Designing an antibody against a Lactococcus Ig domain-containing protein

The target is an Ig domain-containing protein from Lactococcus, possibly just one domain of it, and the binder is an antibody Fv.

Target sequence: MESLKISLINLSNGLTNSNSHIQYQGYVQNIGWQNPVQDGTIAGTIGNNLRLEALKINLTGNISKYFSISYRAHVENIGWEPFVTDGIISGTVGKGLRIEAIEIQITLK

Starting design: VH: QVKLVESGGGVVQPGRSLRLSCEASGFTFSDKGMHWVRQAPGKGLEWVAVIGPDDEFKYYADSVKGRFTISRDNSKNTVFMQMDSLRAEDTAVYYCHRYYLLRDYPEDYWGQGTLVTVSS VL: DIQMTQSPSTLSASVGDRVTITCRASQFGSNLSAWYQQKPGKAPKLLIYKTSNLESGVPSRFSGSGSETHFTLTISSLQPDDVATYYCQENGLVSLTFGQGTKVEIK

In silico complex, binder last:
Amino acid sequence: MESLKISLINLSNGLTNSNSHIQYQGYVQNIGWQNPVQDGTIAGTIGNNLRLEALKINLTGNISKYFSISYRAHVENIGWEPFVTDGIISGTVGKGLRIEAIEIQITLK
Amino acid sequence: QVKLVESGGGVVQPGRSLRLSCEASGFTFSDKGMHWVRQAPGKGLEWVAVIGPDDEFKYYADSVKGRFTISRDNSKNTVFMQMDSLRAEDTAVYYCHRYYLLRDYPEDYWGQGTLVTVSS
Amino acid sequence: DIQMTQSPSTLSASVGDRVTITCRASQFGSNLSAWYQQKPGKAPKLLIYKTSNLESGVPSRFSGSGSETHFTLTISSLQPDDVATYYCQENGLVSLTFGQGTKVEIK
């Protein structure tokens, strides 16, 4: 995996759809941590053959008052890591291991 | 040591109102969502409503929307359900329920239930 | 809304039999499918969460499997204590959905 983008959809519920964002940040081969991005912006790179090695995901705004976000990475040679929440690193830093897949879940607090 | 205790059930005529309470202890209540789940006699489980950690985020099953109101008082560790315009089909045991199964330490807590009977 | 179709509605088996209960969701949920056991006059008890994780204190003869919209609860060797009604459960973003239940009896 070299890049990904994540969006919130179907936020038609009145209490959660204003000022609600999904923020994420990638650790990229030879670059390190990129700046955080949100709401469908690409994390990582395209066409450069640079691994995405770690990821942080958190909710911001109104949705973060009511929902938790949980995620885990499938990491090269390691497999699935345990689920982490709200901005905790998933993946590895400084080991040269790619993220191969990711699982993301949102649940009410 | 976790405990959920429902109260306020009883026998009422159709069209009347009841208010259920659920008092929580043994866990941090104020940052957690809570559910009501009901079970009609001899029937399955039916989700009724959810409230988020504050008294603002609320959702209802279609069968109760507009008639039932969920609320909470975090200073009393209590969830409420105001049930208006009660119908015979609302007859059920009502359970207060903490549901959070996303992680390795699930929170799945149920009260004993309180019986609501709506009959003439 | 997610609909959960559970089968069979009633299951009668002998002690020691392997029993299987199935549940089909009408659409993808949050992938937090669970199985509950309920005995008469008691609140439901969580057996399985996140499809296949065994809750603490639940006998190892219980197991869960499945993915997406198809889920299975298996009791590898039915015991008298397993006579109960079993519910599958899935959640949407804010709501919970239960199957209609499977009553398990011993012949």

The starting site centres on two neighbouring stretches of the target, Y66 to S70 and Q105 to the terminal K109, with N13 and L15 alongside. Numbering runs sequentially along each chain, and antibody residues are marked heavy-chain or light-chain. All structures and binding effects here are computed, not measured. Each round alters the best design so far, the parent sequence, and its changes are kept only if it comes out ahead.

1. What happens with heavy-chain G33P+F57V and light-chain L93Y? Computed binding goes down sharply, and the complex cannot be modelled reliably. In the parent sequence, heavy-chain G33 shares a backbone hydrogen bond with target K109, heavy-chain F57 lies against L15, Y66, F67 and L108, and light-chain L93 meets F67. Proline constrains the backbone and valine covers less than a ring, but the effects cannot be separated.

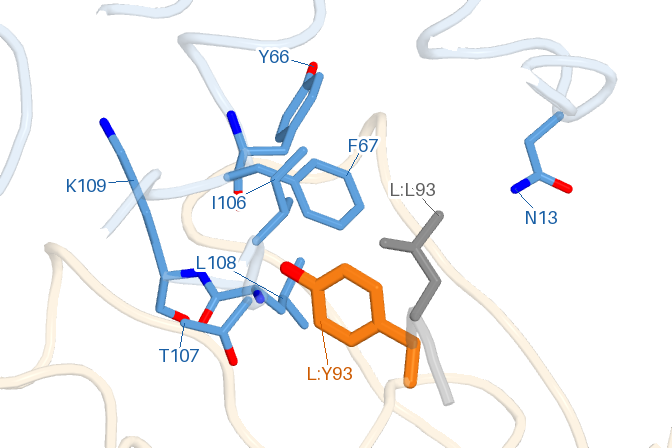
Light-chain L93Y overlaid on the parent's pose near target F67 and I106, with the old side chain gray, the new one orange and target residues blue. The close-ups each come from a single predicted structure, whose polar contacts are dashed; the text follows the consensus of the predictions, so the two can differ.

2. How does heavy-chain G33S with light-chain L32R fare? It comes out ahead in the prediction, and both changes enter the parent sequence. The serine, in CDR-H1, keeps glycine's backbone bond to target K109, adds another hydrogen bond to that backbone and rests against L108. The arginine, in CDR-L1, only grazes Q105 and I106. Serine's small hydroxyl-bearing side chain seems the likelier contributor, though it is not tested alone.

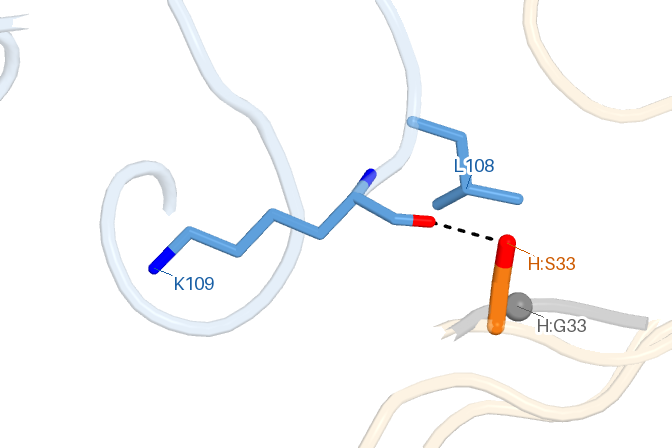
Heavy-chain G33S beside target L108 and K109.

3. What about heavy-chain L102P with light-chain L93N? The pair is predicted to be harmful. The proline, in CDR-H3, keeps leucine's contact with target T107 and gains a backbone hydrogen bond to S70, but loses Q105. The asparagine, in CDR-L3, lets go of L15 and F67, a greasy patch that probably suits a polar amide poorly.

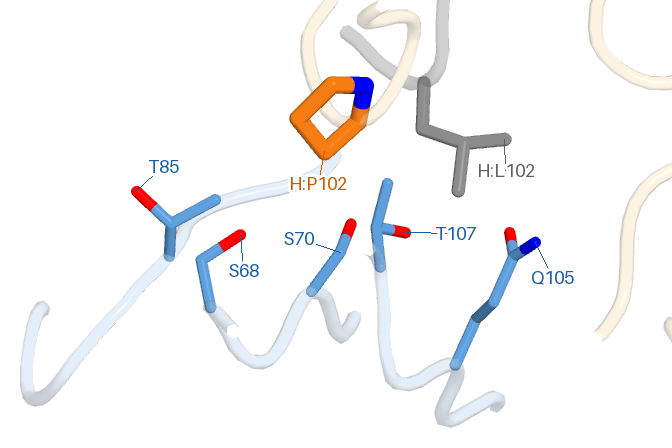
Heavy-chain L102P near target S70, Q105 and T107.

4. Where does heavy-chain S33G with light-chain G92L+L96F lead? Computed binding goes down. Returning to glycine gives up serine's extra bond to target K109 and its contact with L108. The larger light-chain residues offer little in exchange: L92 finds no lasting partner and F96 merely brushes L108. Heavy-chain L102 also slips off Q105 and T107.

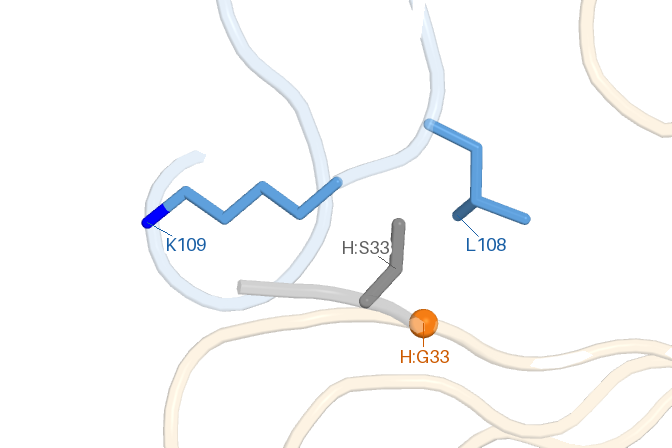
Heavy-chain S33G beside target L108 and K109.

5. What does heavy-chain Y100L+L102F do? It is predicted to be harmless, with no real gain, so the parent sequence stands. Leucine loses tyrosine's hydrogen bond to target S68 and most of its hold on T107 to K109. Phenylalanine, however, extends position 102's reach to S70 and F83, and light-chain R32 forms a salt bridge with E103, albeit near the like-charged R72. Gains and losses may cancel.

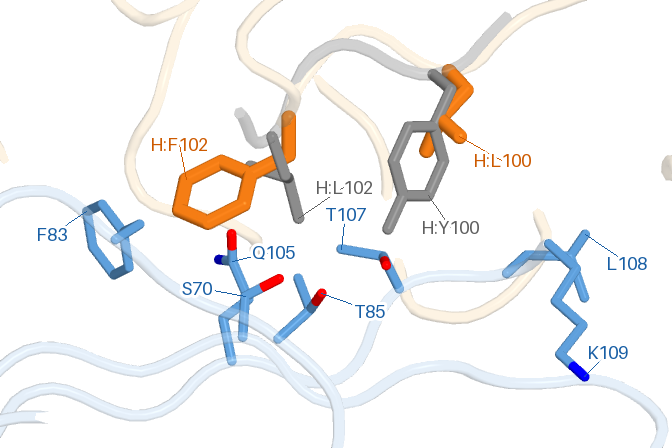
Heavy-chain Y100L+L102F among target S70, F83, Q105, T107 and L108.

6. How does heavy-chain S33G+F57L with light-chain G92L compare? It falls far behind in the prediction, with no dependable model of the complex. Two of these changes appeared in round 4 with a milder loss, which casts suspicion on removing the CDR-H2 ring that spans target L15, Y66, F67 and L108.

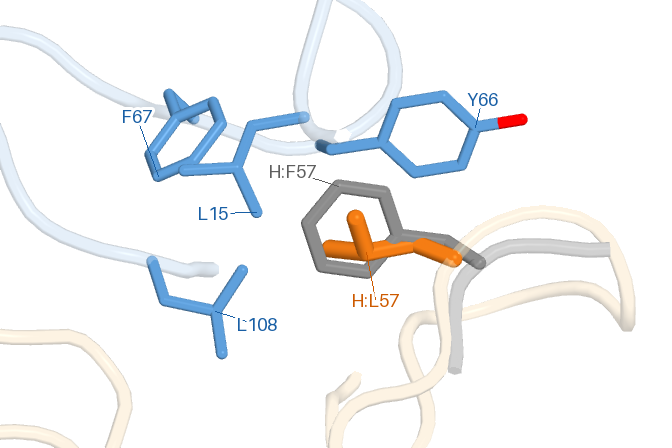
Heavy-chain F57L overlaid on the parent's pose near target L15, Y66, F67 and L108.

7. And heavy-chain F57L with light-chain L93Y? This is computed to be unfavorable. Leucine at heavy-chain 57 still meets target L15, Y66 and F67 but no longer reaches L108. The light-chain tyrosine keeps F67 and trades L15 for I106. Other antibody residues take up L108, apparently without making good the loss.

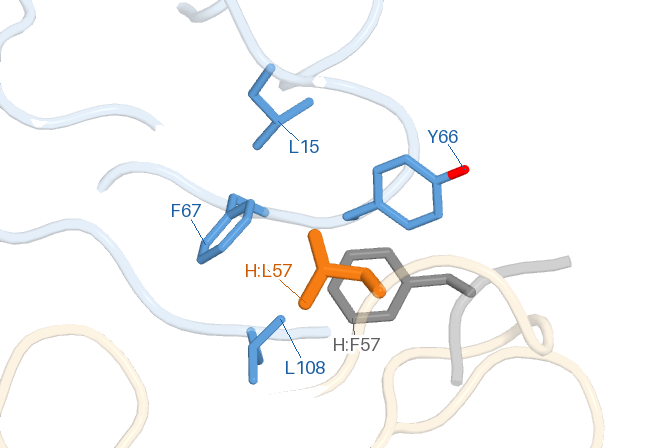
Heavy-chain F57L among target L15, Y66, F67 and L108.

8. What follows from heavy-chain P53L with light-chain N53S? Computed binding stays about level, and neither is kept. The leucine retains proline's contact with target Y66 and swaps K109 for K65, while heavy-chain D54 gains a salt bridge to K65. This looks like an even exchange. Light-chain 53 has no lasting target contact in either form.

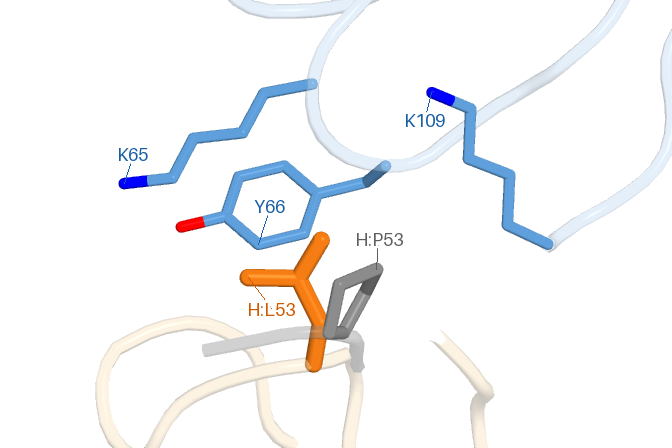
Heavy-chain P53L near target K65, Y66 and K109.

9. What is the effect of heavy-chain F57R+Y100G? It is predicted to be very harmful, and the binding position becomes uncertain. Two aromatic rings vanish together. Arginine brings charge to the largely nonpolar patch around target F67, and glycine has no side chain to bond with S68 or cover T107 to K109. Either could be costly.

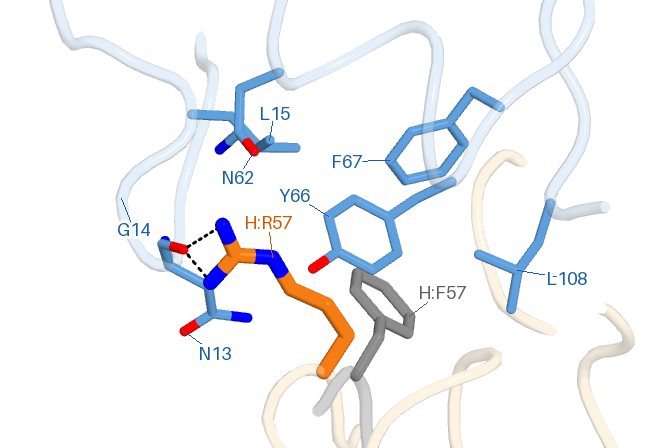
Heavy-chain F57R near target L15, Y66, F67 and L108.

10. How does heavy-chain S33K+P53Y+F57Y turn out? Computed binding drops steeply, leaving no trustworthy placement. All three side chains grow where the parent sequence already touches the target, around Y66, L108 and K109. Crowding is plausible, as is repulsion between the new lysine and target K109.

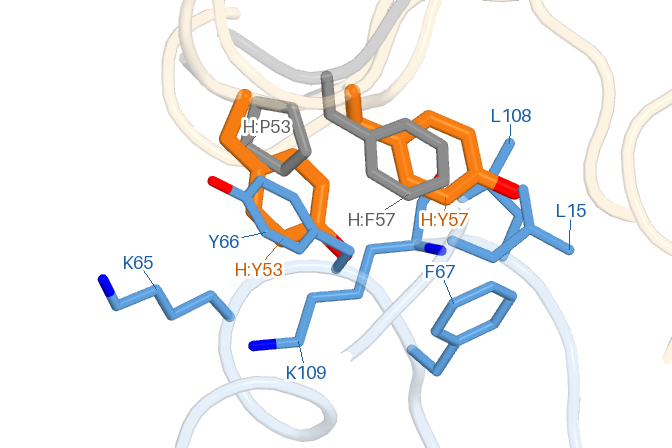
Heavy-chain P53Y+F57Y overlaid on the parent's pose near target Y66, F67 and K109.

11. What comes of heavy-chain V50I+D104Y? It lands far behind in the prediction, without a reliable bound structure. In the parent sequence, V50 only skims target L108 and D104 only skims P82. Such light contacts do not explain so large a loss.

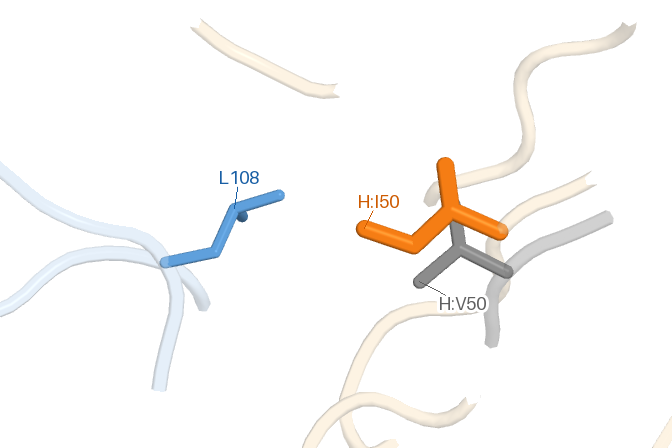
Heavy-chain V50I beside target L108.

12. What about heavy-chain D54T+L102M? The combination is computed to be unfavorable. Methionine meets target Q105 and T107 just as leucine does, but threonine loses aspartate's hydrogen bond to Y66 and nearly all contact with it. The missing carboxylate, a good acceptor for a tyrosine hydroxyl, is the likelier cause.

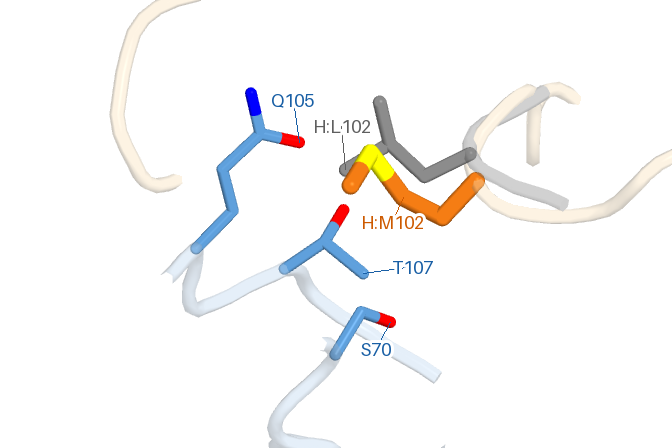
Heavy-chain L102M near target S70, Q105 and T107.

13. How does heavy-chain S33A+F57V with light-chain L93Y perform? Computed binding goes far down, and the complex is again poorly defined. Alanine lacks serine's hydroxyl beside target K109, and valine presumably cannot span L15 to L108. Round 1 shares the latter two changes and fares similarly, so proline is not needed for such a loss.

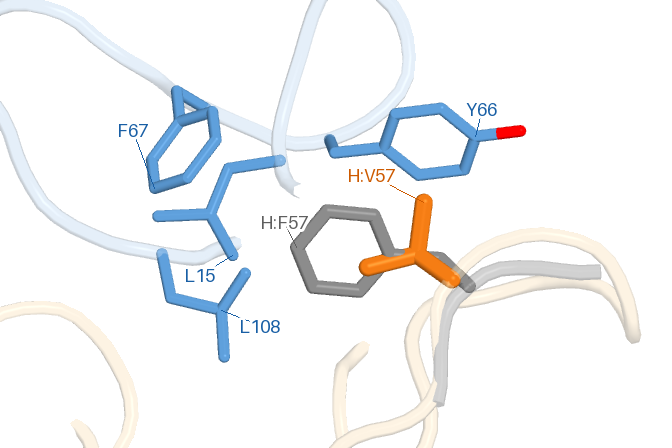
Heavy-chain F57V overlaid on the parent's pose near target L15, Y66, F67 and L108.

14. What does heavy-chain S33Q+F57L bring? It is predicted to be strongly harmful, with no settled placement on the target. F57L cost less in round 7, where serine remained at heavy-chain 33. Glutamine may be too long for the spot beside target L108 and K109, compounding the loss of the ring.

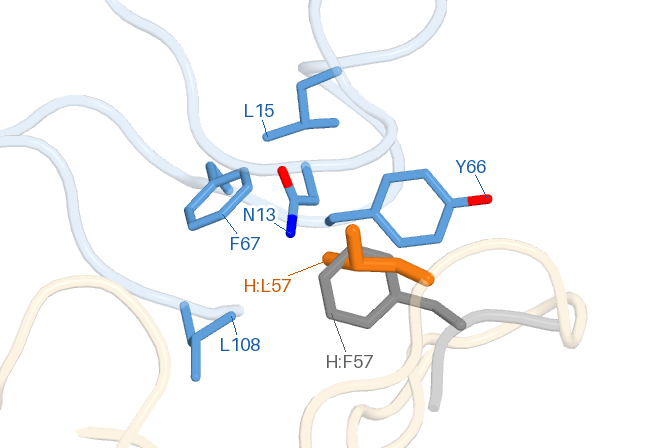
Heavy-chain F57L near target N13, L15, Y66, F67 and L108.

15. Where does heavy-chain Y59G+D104Y with light-chain L93F leave things? Computed binding goes up, and all three join the parent sequence. The light-chain phenylalanine keeps target L15 and F67 and adds L11 and S12, as a broad nonpolar ring well might. Heavy-chain G59 and Y104 touch the target only lightly, but heavy-chain K58 gains a backbone hydrogen bond to N13, and light-chain R32 bonds to the backbone of I106. Credit cannot be divided, although D104Y's presence here points to V50I, or that pairing, as the trouble in round 11.

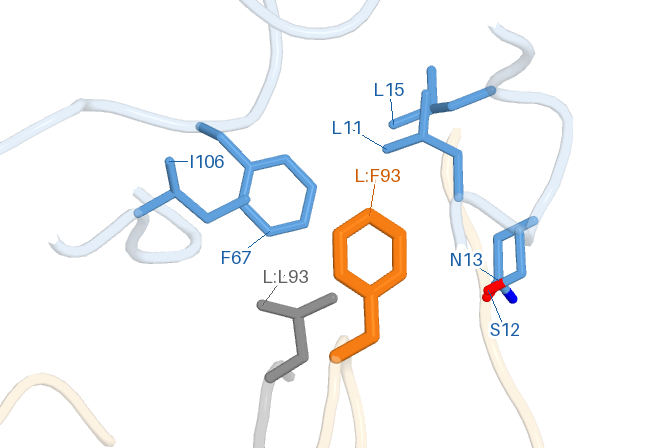
Light-chain L93F among target L11, S12, L15 and F67.

16. What happens with heavy-chain R103G+P106I? The pair is predicted to be helpful and is carried forward. Neither original residue holds the target, nor does the isoleucine, but the glycine makes a backbone hydrogen bond to target Q105. Heavy-chain Y100 and L102 also settle against S68, with L102 reaching I69. Adding glycine and removing proline may free CDR-H3 to lie closer along the strands.

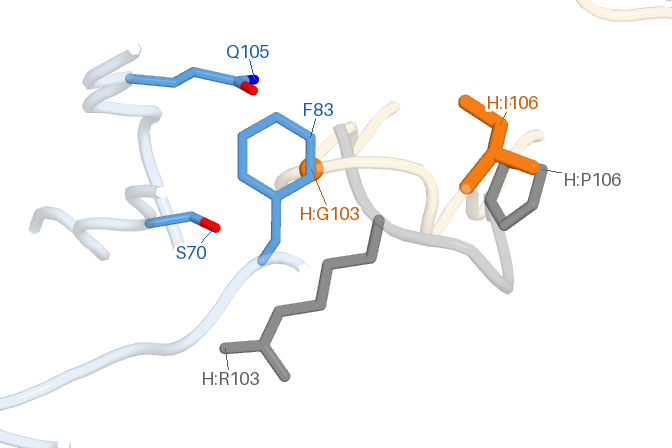
Heavy-chain R103G+P106I, with the old binder overlaid on the new pose, near target S70, F83 and Q105.

17. How does heavy-chain L101T with light-chain F93D fare? It is computed to be highly unfavorable. Position 101 loses its backbone hydrogen bond to target Q105 and just grazes T107. Aspartate gives up the ring's hold on L11, S12 and L15 and scarcely meets F67, probably because charge suits this patch badly. Light-chain K50 also loses F83 and its salt bridge with E103.

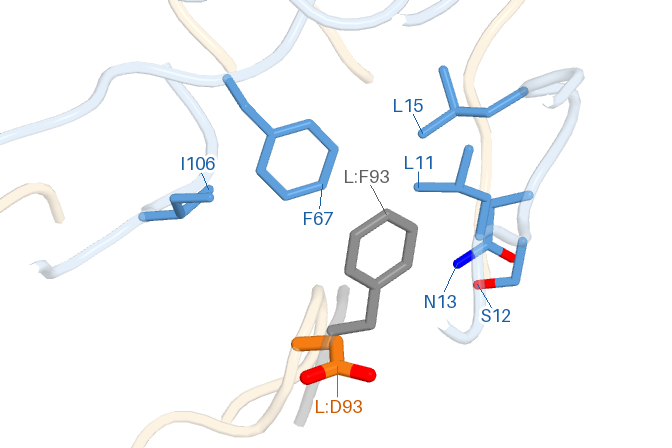
Light-chain F93D near target L11, S12, L15 and F67.

The best design is that of round 16, carrying heavy-chain G33S+Y59G+R103G+D104Y+P106I and light-chain L32R+L93F. It comes out far ahead of the start in the prediction, with a confidently modelled interface.

Final design: VH: QVKLVESGGGVVQPGRSLRLSCEASGFTFSDKSMHWVRQAPGKGLEWVAVIGPDDEFKGYADSVKGRFTISRDNSKNTVFMQMDSLRAEDTAVYYCHRYYLLGYYIEDYWGQGTLVTVSS VL: DIQMTQSPSTLSASVGDRVTITCRASQFGSNRSAWYQQKPGKAPKLLIYKTSNLESGVPSRFSGSGSETHFTLTISSLQPDDVATYYCQENGFVSLTFGQGTKVEIK

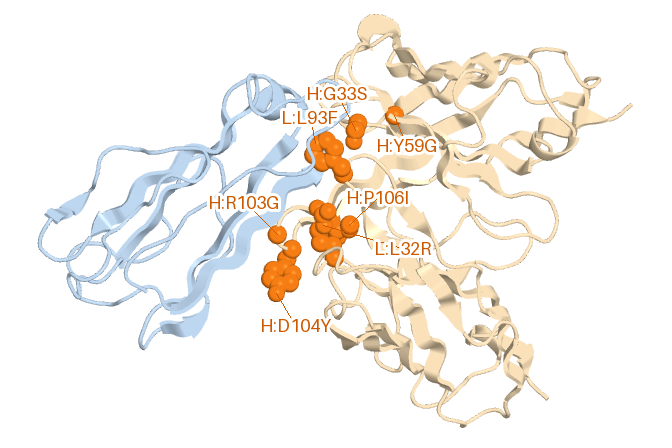
The whole final complex, with the target pale blue, the antibody pale orange and side chains that differ from the start as orange spheres.

The predictions favor phenylalanine at heavy-chain 57 and light-chain 93, covering the nonpolar patch around target L15 and F67. At the chain end they favor a small serine at heavy-chain 33, which joins heavy-chain R98 in bonding to the K109 backbone, and an aspartate at heavy-chain 54 for target Y66. Along the strands, the favored CDR-H3 places Y100 on S68 and T107 to K109, a hydrophobic residue at 102, and the backbones of L101 and G103 against Q105. At the edge, heavy-chain Y104 bonds to R72, light-chain K50 pairs with E103, and light-chain R32 bonds to the I106 backbone.

Since changes always come in groups, these preferences are inferences. The predictions argue against replacing heavy-chain F57, putting bulk at heavy-chain 33, placing small polar or charged residues at light-chain 93 and, more tentatively, enlarging heavy-chain V50.